The target is the uncharacterized protein PA2024 from Pseudomonas aeruginosa.

Target sequence: MSPTLTHLALHVPDLDACIAFYETFCGMRVIHRRPGKGSQIVWMAEPGQEQRFIFVIMPGGQPRNLASDDYSHFGFALSSRAAVDDLARRAEAAGCLVWAPRDEPYPVGYYCGLRDPAGNYVEFSYGQPLGPGSEALPIP

Starting antibody Fv, numbered sequentially along each chain: VH: EVTLKESGPALVKPTQTLTLTCTFSGFSLDNIYNRVGWIRQPPGKALEWLANILFGDLKRYNPSLKNRLTISKDTSKNQVVLTMTNMDPVDTATYYCARRELGYDIVWGQGTMVTVSS VL: DIQMTQSPSSLSASVGDRVTITCLASEDISNQVAWYQQKPGKAPKLLIYAADKLQSGVPSRFSGSGSGTDYTLTISSLQPEDFATYYCQQRGWSTLTFGGGTKVEIK

Folding the sequences together gives this model.
Amino acid sequence: MSPTLTHLALHVPDLDACIAFYETFCGMRVIHRRPGKGSQIVWMAEPGQEQRFIFVIMPGGQPRNLASDDYSHFGFALSSRAAVDDLARRAEAAGCLVWAPRDEPYPVGYYCGLRDPAGNYVEFSYGQPLGPGSEALPIP
Amino acid sequence: EVTLKESGPALVKPTQTLTLTCTFSGFSLDNIYNRVGWIRQPPGKALEWLANILFGDLKRYNPSLKNRLTISKDTSKNQVVLTMTNMDPVDTATYYCARRELGYDIVWGQGTMVTVSS
Amino acid sequence: DIQMTQSPSSLSASVGDRVTITCLASEDISNQVAWYQQKPGKAPKLLIYAADKLQSGVPSRFSGSGSGTDYTLTISSLQPEDFATYYCQQRGWSTLTFGGGTKVEIK
Repeated sequence: MSPTLTHLALHVPDLDACIAFYETFCGMRVIHRRPGKGSQIVWMAEPGQEQRFIFVIMPGGQPRNLASDDYSHFGFALSSRAAVDDLARRAEAAGCLVWAPRDEPYPVGYYCGLRDPAGNYVEFSYGQPLGPGSEALPIP
Repeated sequence: EVTLKESGPALVKPTQTLTLTCTFSGFSLDNIYNRVGWIRQPPGKALEWLANILFGDLKRYNPSLKNRLTISKDTSKNQVVLTMTNMDPVDTATYYCARRELGYDIVWGQGTMVTVSS
Repeated sequence: DIQMTQSPSSLSASVGDRVTITCLASEDISNQVAWYQQKPGKAPKLLIYAADKLQSGVPSRFSGSGSGTDYTLTISSLQPEDFATYYCQQRGWSTLTFGGGTKVEIK
């Protein structure tokens, strides 16, 4: 049985700010919390994916200060170009938009980028051969 | 400039529900960095945290009071509302709202005195 | 819930004295401690955040220290304007807890 990716673990300086971010923009929900060093450790998942992939959020550390040419990020798929535009507008109003919507050739597609309260980049895209509804798209 | 101002009744009878409004300016609660909380202080006694509301409607309550507290926001009016049920004379206190940004800056309102008596 | 035990509850001191105030957390709070000063009839004022970081505009005679569960506020040379009540606050667990306060009075 090959390894399966099941989680990412993030140290964040402000636990509740990150929970609010991932609930609001990514539709994730807290599915588990337990005591950790100096605060709580939290598991967040998309509804329906609770046994497949989670973010583990651990308090502590410093905010990331990524260089402008460092595009390390987490990616989420949206259902349309209009959904990307709407998310970008909401993110700009919330003070966390770092890349305005832009269009790139397949398999990159239409996307924007946010910064979470810990300084991680989070990309939202449409038109990639990834995620629900992409099963008929060609593998690049 | 960030400012906050508490408003509500100065006198409440035992068993009644207290509703306090925090009206603020100079920041948005729709911004991911801001939160508004309520803290009270009975005369001559220590500060007691009551509740916070963050971006995206995340709410936190003092566990000893959570069954009596409700916090909500109206971002179009720059307001946060606290409701506390079943008031008792021991709840007599100055009630403050405060804005906090990612654990650094805190700006307090002036406070409003609420007396609970017959 | 995290409890903060602050001591002493009051102390008397003279101008020029070194004053220390302690807070014990019921669990590890990893330096997520703030210290406040409050004068009668006023809202609290932040002095120290993250256990040892001085807030902008606060005199350097104030300092914070500690780790784990044990934290201390020190005033190195008490000034007339420092007679007030002081509070610690934990911010490390999705709740906020204040200590009971320390009243610093003129001797």

All structures and outcomes here are computed predictions, untested by experiment.

## Trial 1: Heavy 54

Heavy L54->Y replaces a leucine resting against target D16. According to the prediction, the change makes the binder worse at holding the target, so the starting design remains the incumbent.

The tyrosine adds a hydrogen bond to D16, but heavy N31 loses its bond to the target A94 backbone and heavy L58 leaves target I19. In this setting, accommodating the ring may cost more than it gains.

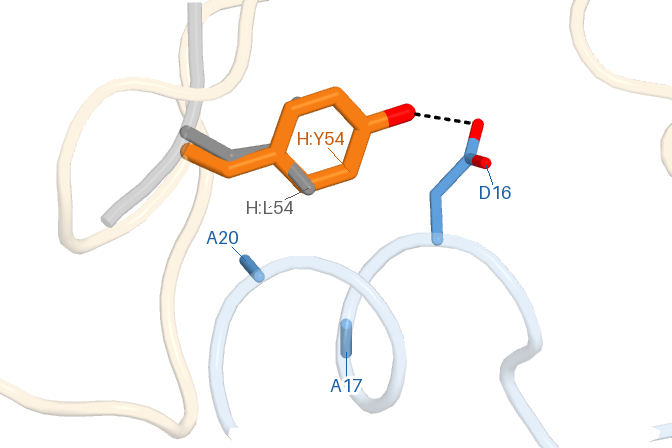
Heavy L54->Y beside target D16, A17 and A20, with the old side chain gray, the new one orange and target residues blue. Here and below, any dashes link polar atoms that lie close in one sampled model; some don't hold up in repeat predictions, and the text doesn't count them.

## Trial 2: Heavy 32 and 54, light 93

The changes are heavy I32->V + heavy L54->W + light W93->S. The isoleucine touches target F21, C96 and P117, the leucine meets D16, and light W93 covers target P35 and G38 through Q40. Applied to the incumbent, the set is predicted to disfavor binding strongly and is dropped.

No reliable pose emerges, so contacts cannot identify the cause.

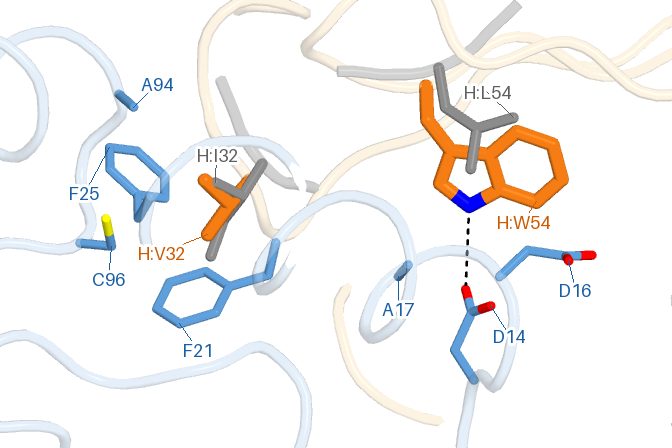
Heavy I32->V + heavy L54->W near target D16, F21 and C96.

## Trial 3: Heavy 55 and 56, light 93

Next comes heavy F55->L + heavy G56->H + light W93->N. The phenylalanine lies against target A20, T24, F25 and A94, the glycine grazes T24, and the tryptophan covers the loop around S39. Predicted affinity is sharply reduced, and the incumbent stays.

The binder cannot be placed with confidence. Removing two aromatic rings may sacrifice too much contact, though no change is isolated.

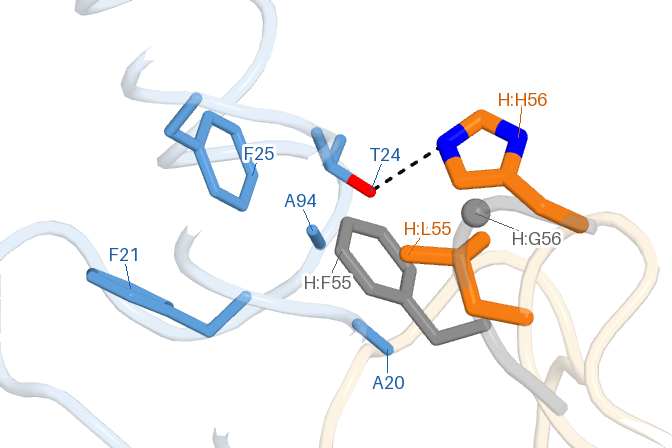
Heavy F55->L + heavy G56->H near target A20, T24 and F25.

## Trial 4: Heavy 32 and 35, light 93

Heavy I32->V + heavy R35->S + light W93->D alters the isoleucine beside target F21 and C96, an arginine salt-bridged to target D14, and the loop-covering tryptophan. Predicted affinity rises, and this design becomes the incumbent.

The valine meets target F25 and C96 and keeps the backbone hydrogen bond to A94. The serine has no steady partner, and the aspartate only brushes target Q40. Meanwhile, heavy Y33 gains contact with target P117 and bonds to the R115 backbone. Smaller side chains may let the first heavy loop settle better.

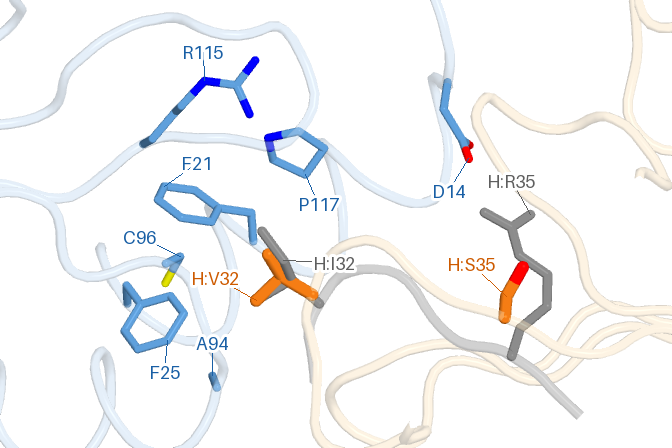
Heavy I32->V + heavy R35->S near target D14, F25 and C96.

## Trial 5: Heavy 33 and 60, light 92

This trial combines heavy Y33->D + heavy R60->W + light G92->Q. The tyrosine engages target C96, R115 and P117, the arginine forms a salt bridge with D16, and the glycine skims Q40. The binder is expected to hold the target far less firmly, and the set is discarded.

No dependable pose results. Losing both the tyrosine's contacts and the charge pair is a plausible cause.

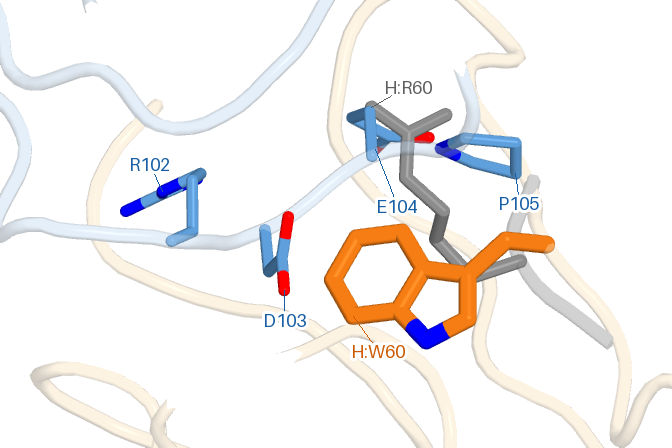
Heavy R60->W near target R102, D103, E104 and P105, with the old binder laid onto the new pose.

## Trial 6: Heavy 55 and 58, light 27

Heavy F55->L + heavy L58->V + light E27->D shrinks three side chains. On the target, the phenylalanine touches T24, F25 and A94, the leucine D16, I19 and A20, and the glutamate G36 and K37. In the model, binding decreases greatly, so the incumbent stands.

Heavy L55 loses target T24, heavy V58 keeps only target A20, and light D27 bonds to the target K37 backbone. Thinner hydrophobic coverage of the target's helices probably contributes.

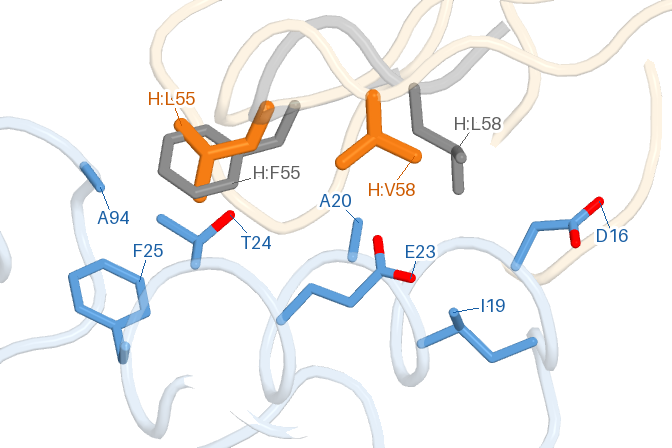
Heavy F55->L + heavy L58->V near target I19, A20, T24 and F25.

## Trial 7: Heavy 31, light 53 and 92

In heavy N31->L + light K53->S + light G92->H, the old asparagine brushes target A94 and G95, the lysine rests on Q62, and the glycine grazes Q40. The prediction has the binder holding the target less well, and nothing carries forward.

The histidine bonds to the backbone of target G38, S39 and Q40, and the leucine meets A94, but the serine scarcely reaches Q62. Heavy V32 also leaves target F25, and heavy Y33 loses its bond to target R115. These losses may outweigh the new bonds.

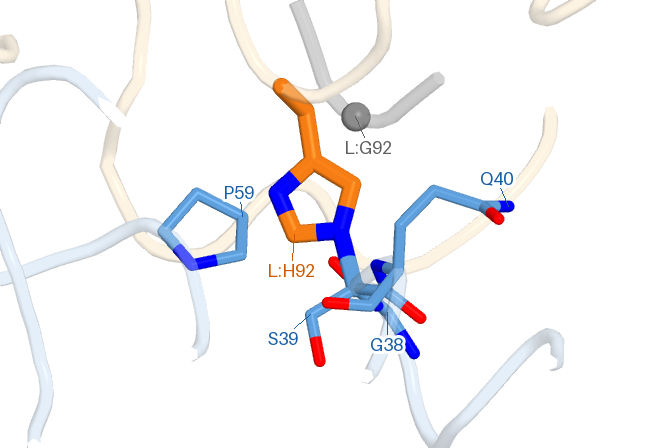
Light G92->H near target G38, S39, Q40 and P59.

## Trial 8: Light 93

Light D93->N removes the charge from a residue in faint contact with target Q40. Applied to the incumbent, it is predicted to be roughly binding-neutral and is not kept.

The asparagine lies against Q40 and forms a backbone hydrogen bond with target S39, while heavy Y33 loses its bond to target R115. Light-chain gains appear to offset heavy-chain losses.

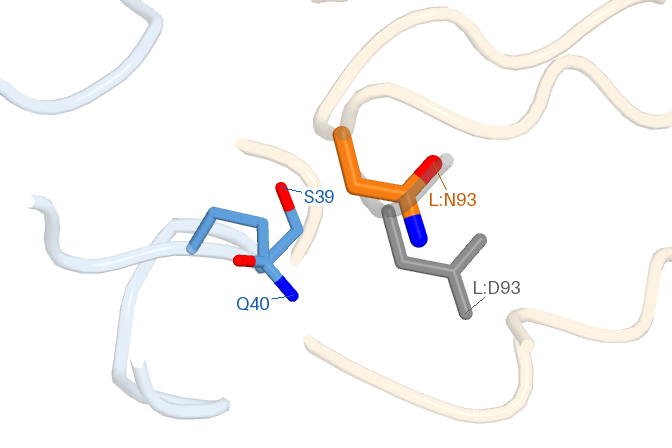
Light D93->N near target S39 and Q40.

## Trial 9: Heavy 31 and 32, light 93

The changes are heavy N31->M + heavy V32->W + light D93->H. The asparagine skims target A94 and G95, the valine sits against F25 and C96, and the aspartate brushes Q40. Computed affinity is greatly reduced, leaving the incumbent in place.

The pose is uncertain. Tryptophan may be too bulky for the valine's site, but the other changes could also be responsible.

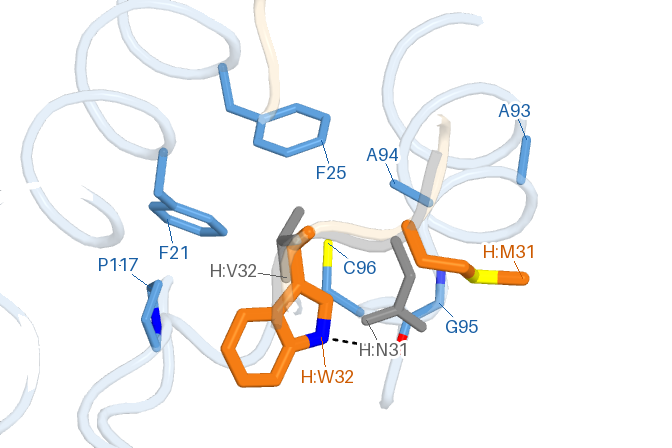
Heavy N31->M + heavy V32->W near target F25, A94 and C96.

## Trial 10: Heavy 102, light 92 and 93

Heavy L102->A + light G92->Y + light D93->S replaces a leucine touching target P13 and P63 and two residues that graze Q40. Predicted affinity rises, and all three changes enter the incumbent.

The tyrosine lies against target Q40 and P59, the serine meets Q40, and the alanine makes only glancing contacts. Heavy R100 gains a salt bridge to target D14, while heavy Y104 reaches target P13 and the G61 backbone. Trimming the leucine may let its neighbors approach as the new ring broadens the light-chain contact.

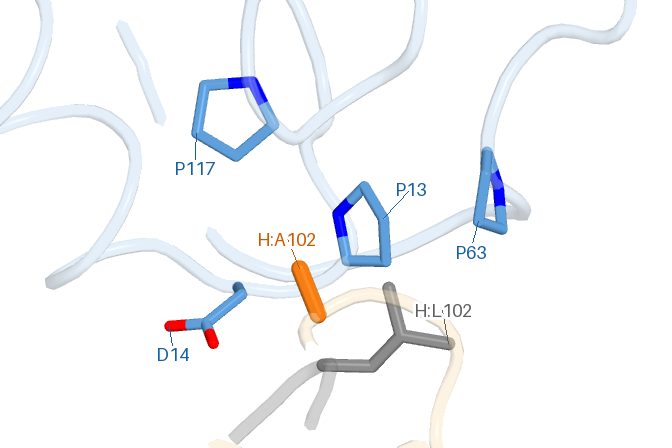
Heavy L102->A near target P13, D14, P63 and P117.

## Trial 11: Heavy 32 and 33, light 27

Next is heavy V32->Y + heavy Y33->A + light E27->Y. The valine touches target F21, F25 and C96, the tyrosine C96, R115 and P117, and the glutamate K37. The modelled binder holds the target much less firmly, and the set is dropped.

Heavy Y32 spreads across target A94 through C96 and reaches P117, but loses F25. Light Y27 meets target G38 and S39, while heavy A33 has no stable contact. The new rings apparently cannot replace heavy Y33.

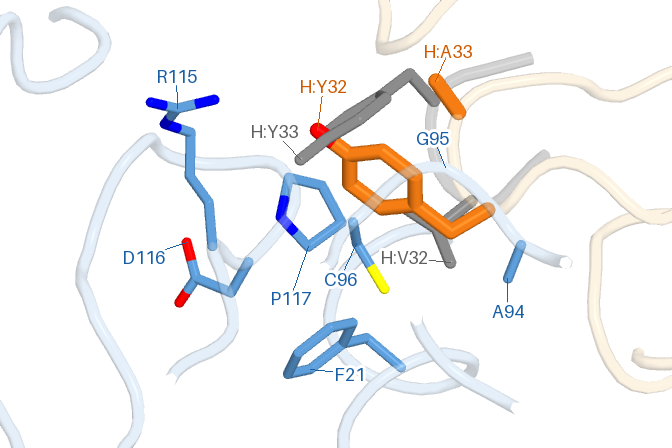
Heavy V32->Y + heavy Y33->A near target C96, R115 and P117.

## Trial 12: Heavy 30

Heavy D30->N neutralizes a residue that just reaches target A93 and A94. According to the model, binding is essentially unaffected, and the incumbent stays.

The asparagine is equally peripheral, suggesting that charge matters little here.

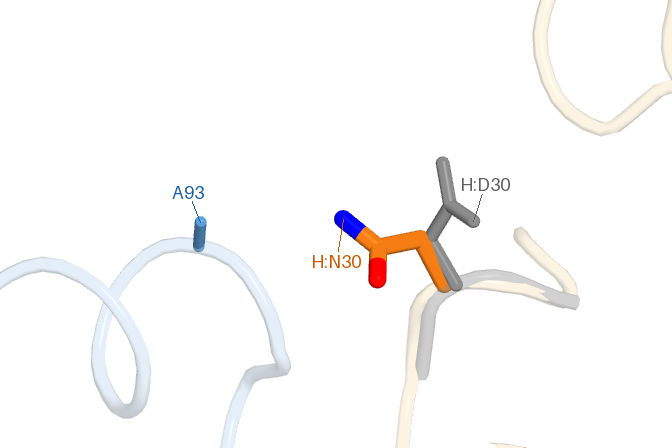
Heavy D30->N near target A93.

## Trial 13: Heavy 54

Heavy L54->Y now replaces a leucine touching both target D16 and A17. According to the prediction, the binder becomes better at holding the target, and the change is kept.

The tyrosine touches the same residues, so contacts do not explain the gain. Since this change loses in trial 1, its value seems to depend on the surrounding interface.

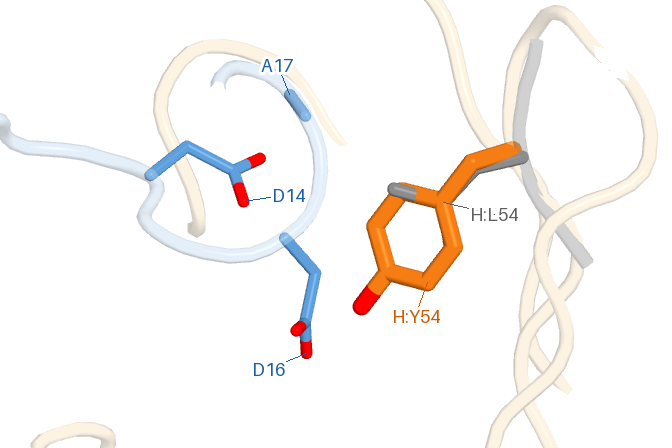
Heavy L54->Y near target D14, D16 and A17.

## Trial 14: Heavy 103

Heavy G103->R replaces a glycine whose backbone bonds to target D14. Applied to the incumbent, it is about neutral for predicted binding and is not adopted.

The arginine touches target P63 and bonds to N65 and the R64 backbone, but the D14 bond disappears. The exchange is plausibly an even one.

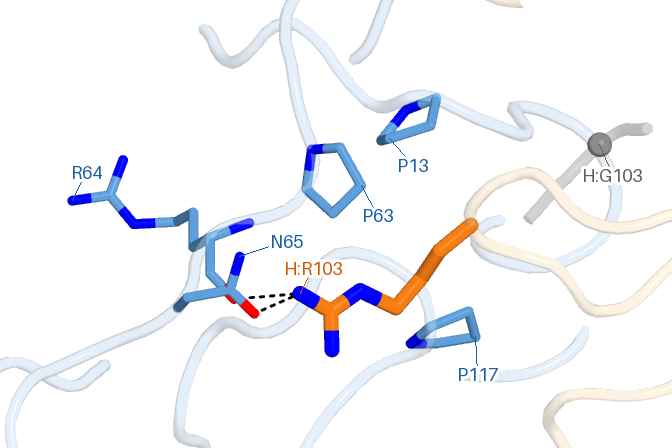
Heavy G103->R near target P63, R64 and N65, with the old binder laid onto the new pose.

## What the target wants

The best design comes from trial 13 and is predicted to bind far better than the start. It carries heavy I32->V + R35->S + L54->Y + L102->A and light G92->Y + W93->S.

Final sequence: VH: EVTLKESGPALVKPTQTLTLTCTFSGFSLDNVYNSVGWIRQPPGKALEWLANIYFGDLKRYNPSLKNRLTISKDTSKNQVVLTMTNMDPVDTATYYCARREAGYDIVWGQGTMVTVSS VL: DIQMTQSPSSLSASVGDRVTITCLASEDISNQVAWYQQKPGKAPKLLIYAADKLQSGVPSRFSGSGSGTDYTLTISSLQPEDFATYYCQQRYSSTLTFGGGTKVEIK

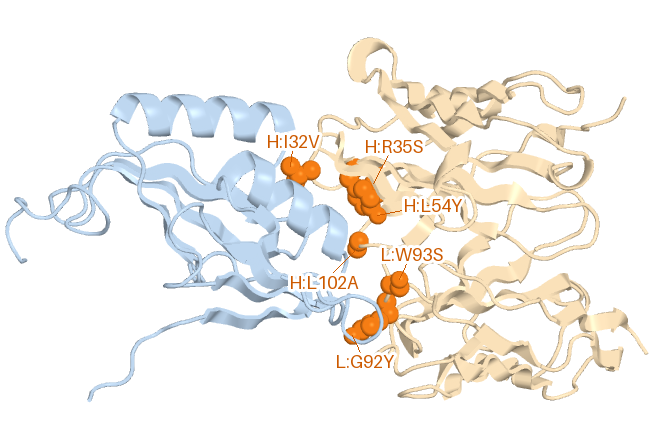
The final complex, with the target pale blue, the binder pale orange and side chains that differ from the start as orange spheres.

The predictions favor a compact hydrophobic residue at heavy 32, against target F21, F25 and C96, beside a tyrosine at heavy 33 that reaches target P117 and the R115 backbone. Heavy F55 and L58 supply hydrophobic bulk against the target's helices, and heavy R60 pairs with target D16. Tyrosine suits heavy 54 in the remodelled interface, though not in the original. Small residues at heavy 35, heavy 102 and light 93 are favored in combination with other changes, as is a light 92 tyrosine against target Q40 and P59.

The predictions disfavor designs that put large rings at heavy 32, remove heavy Y33 or R60, or shorten heavy F55 and L58, although each of these warnings rests on changes made together.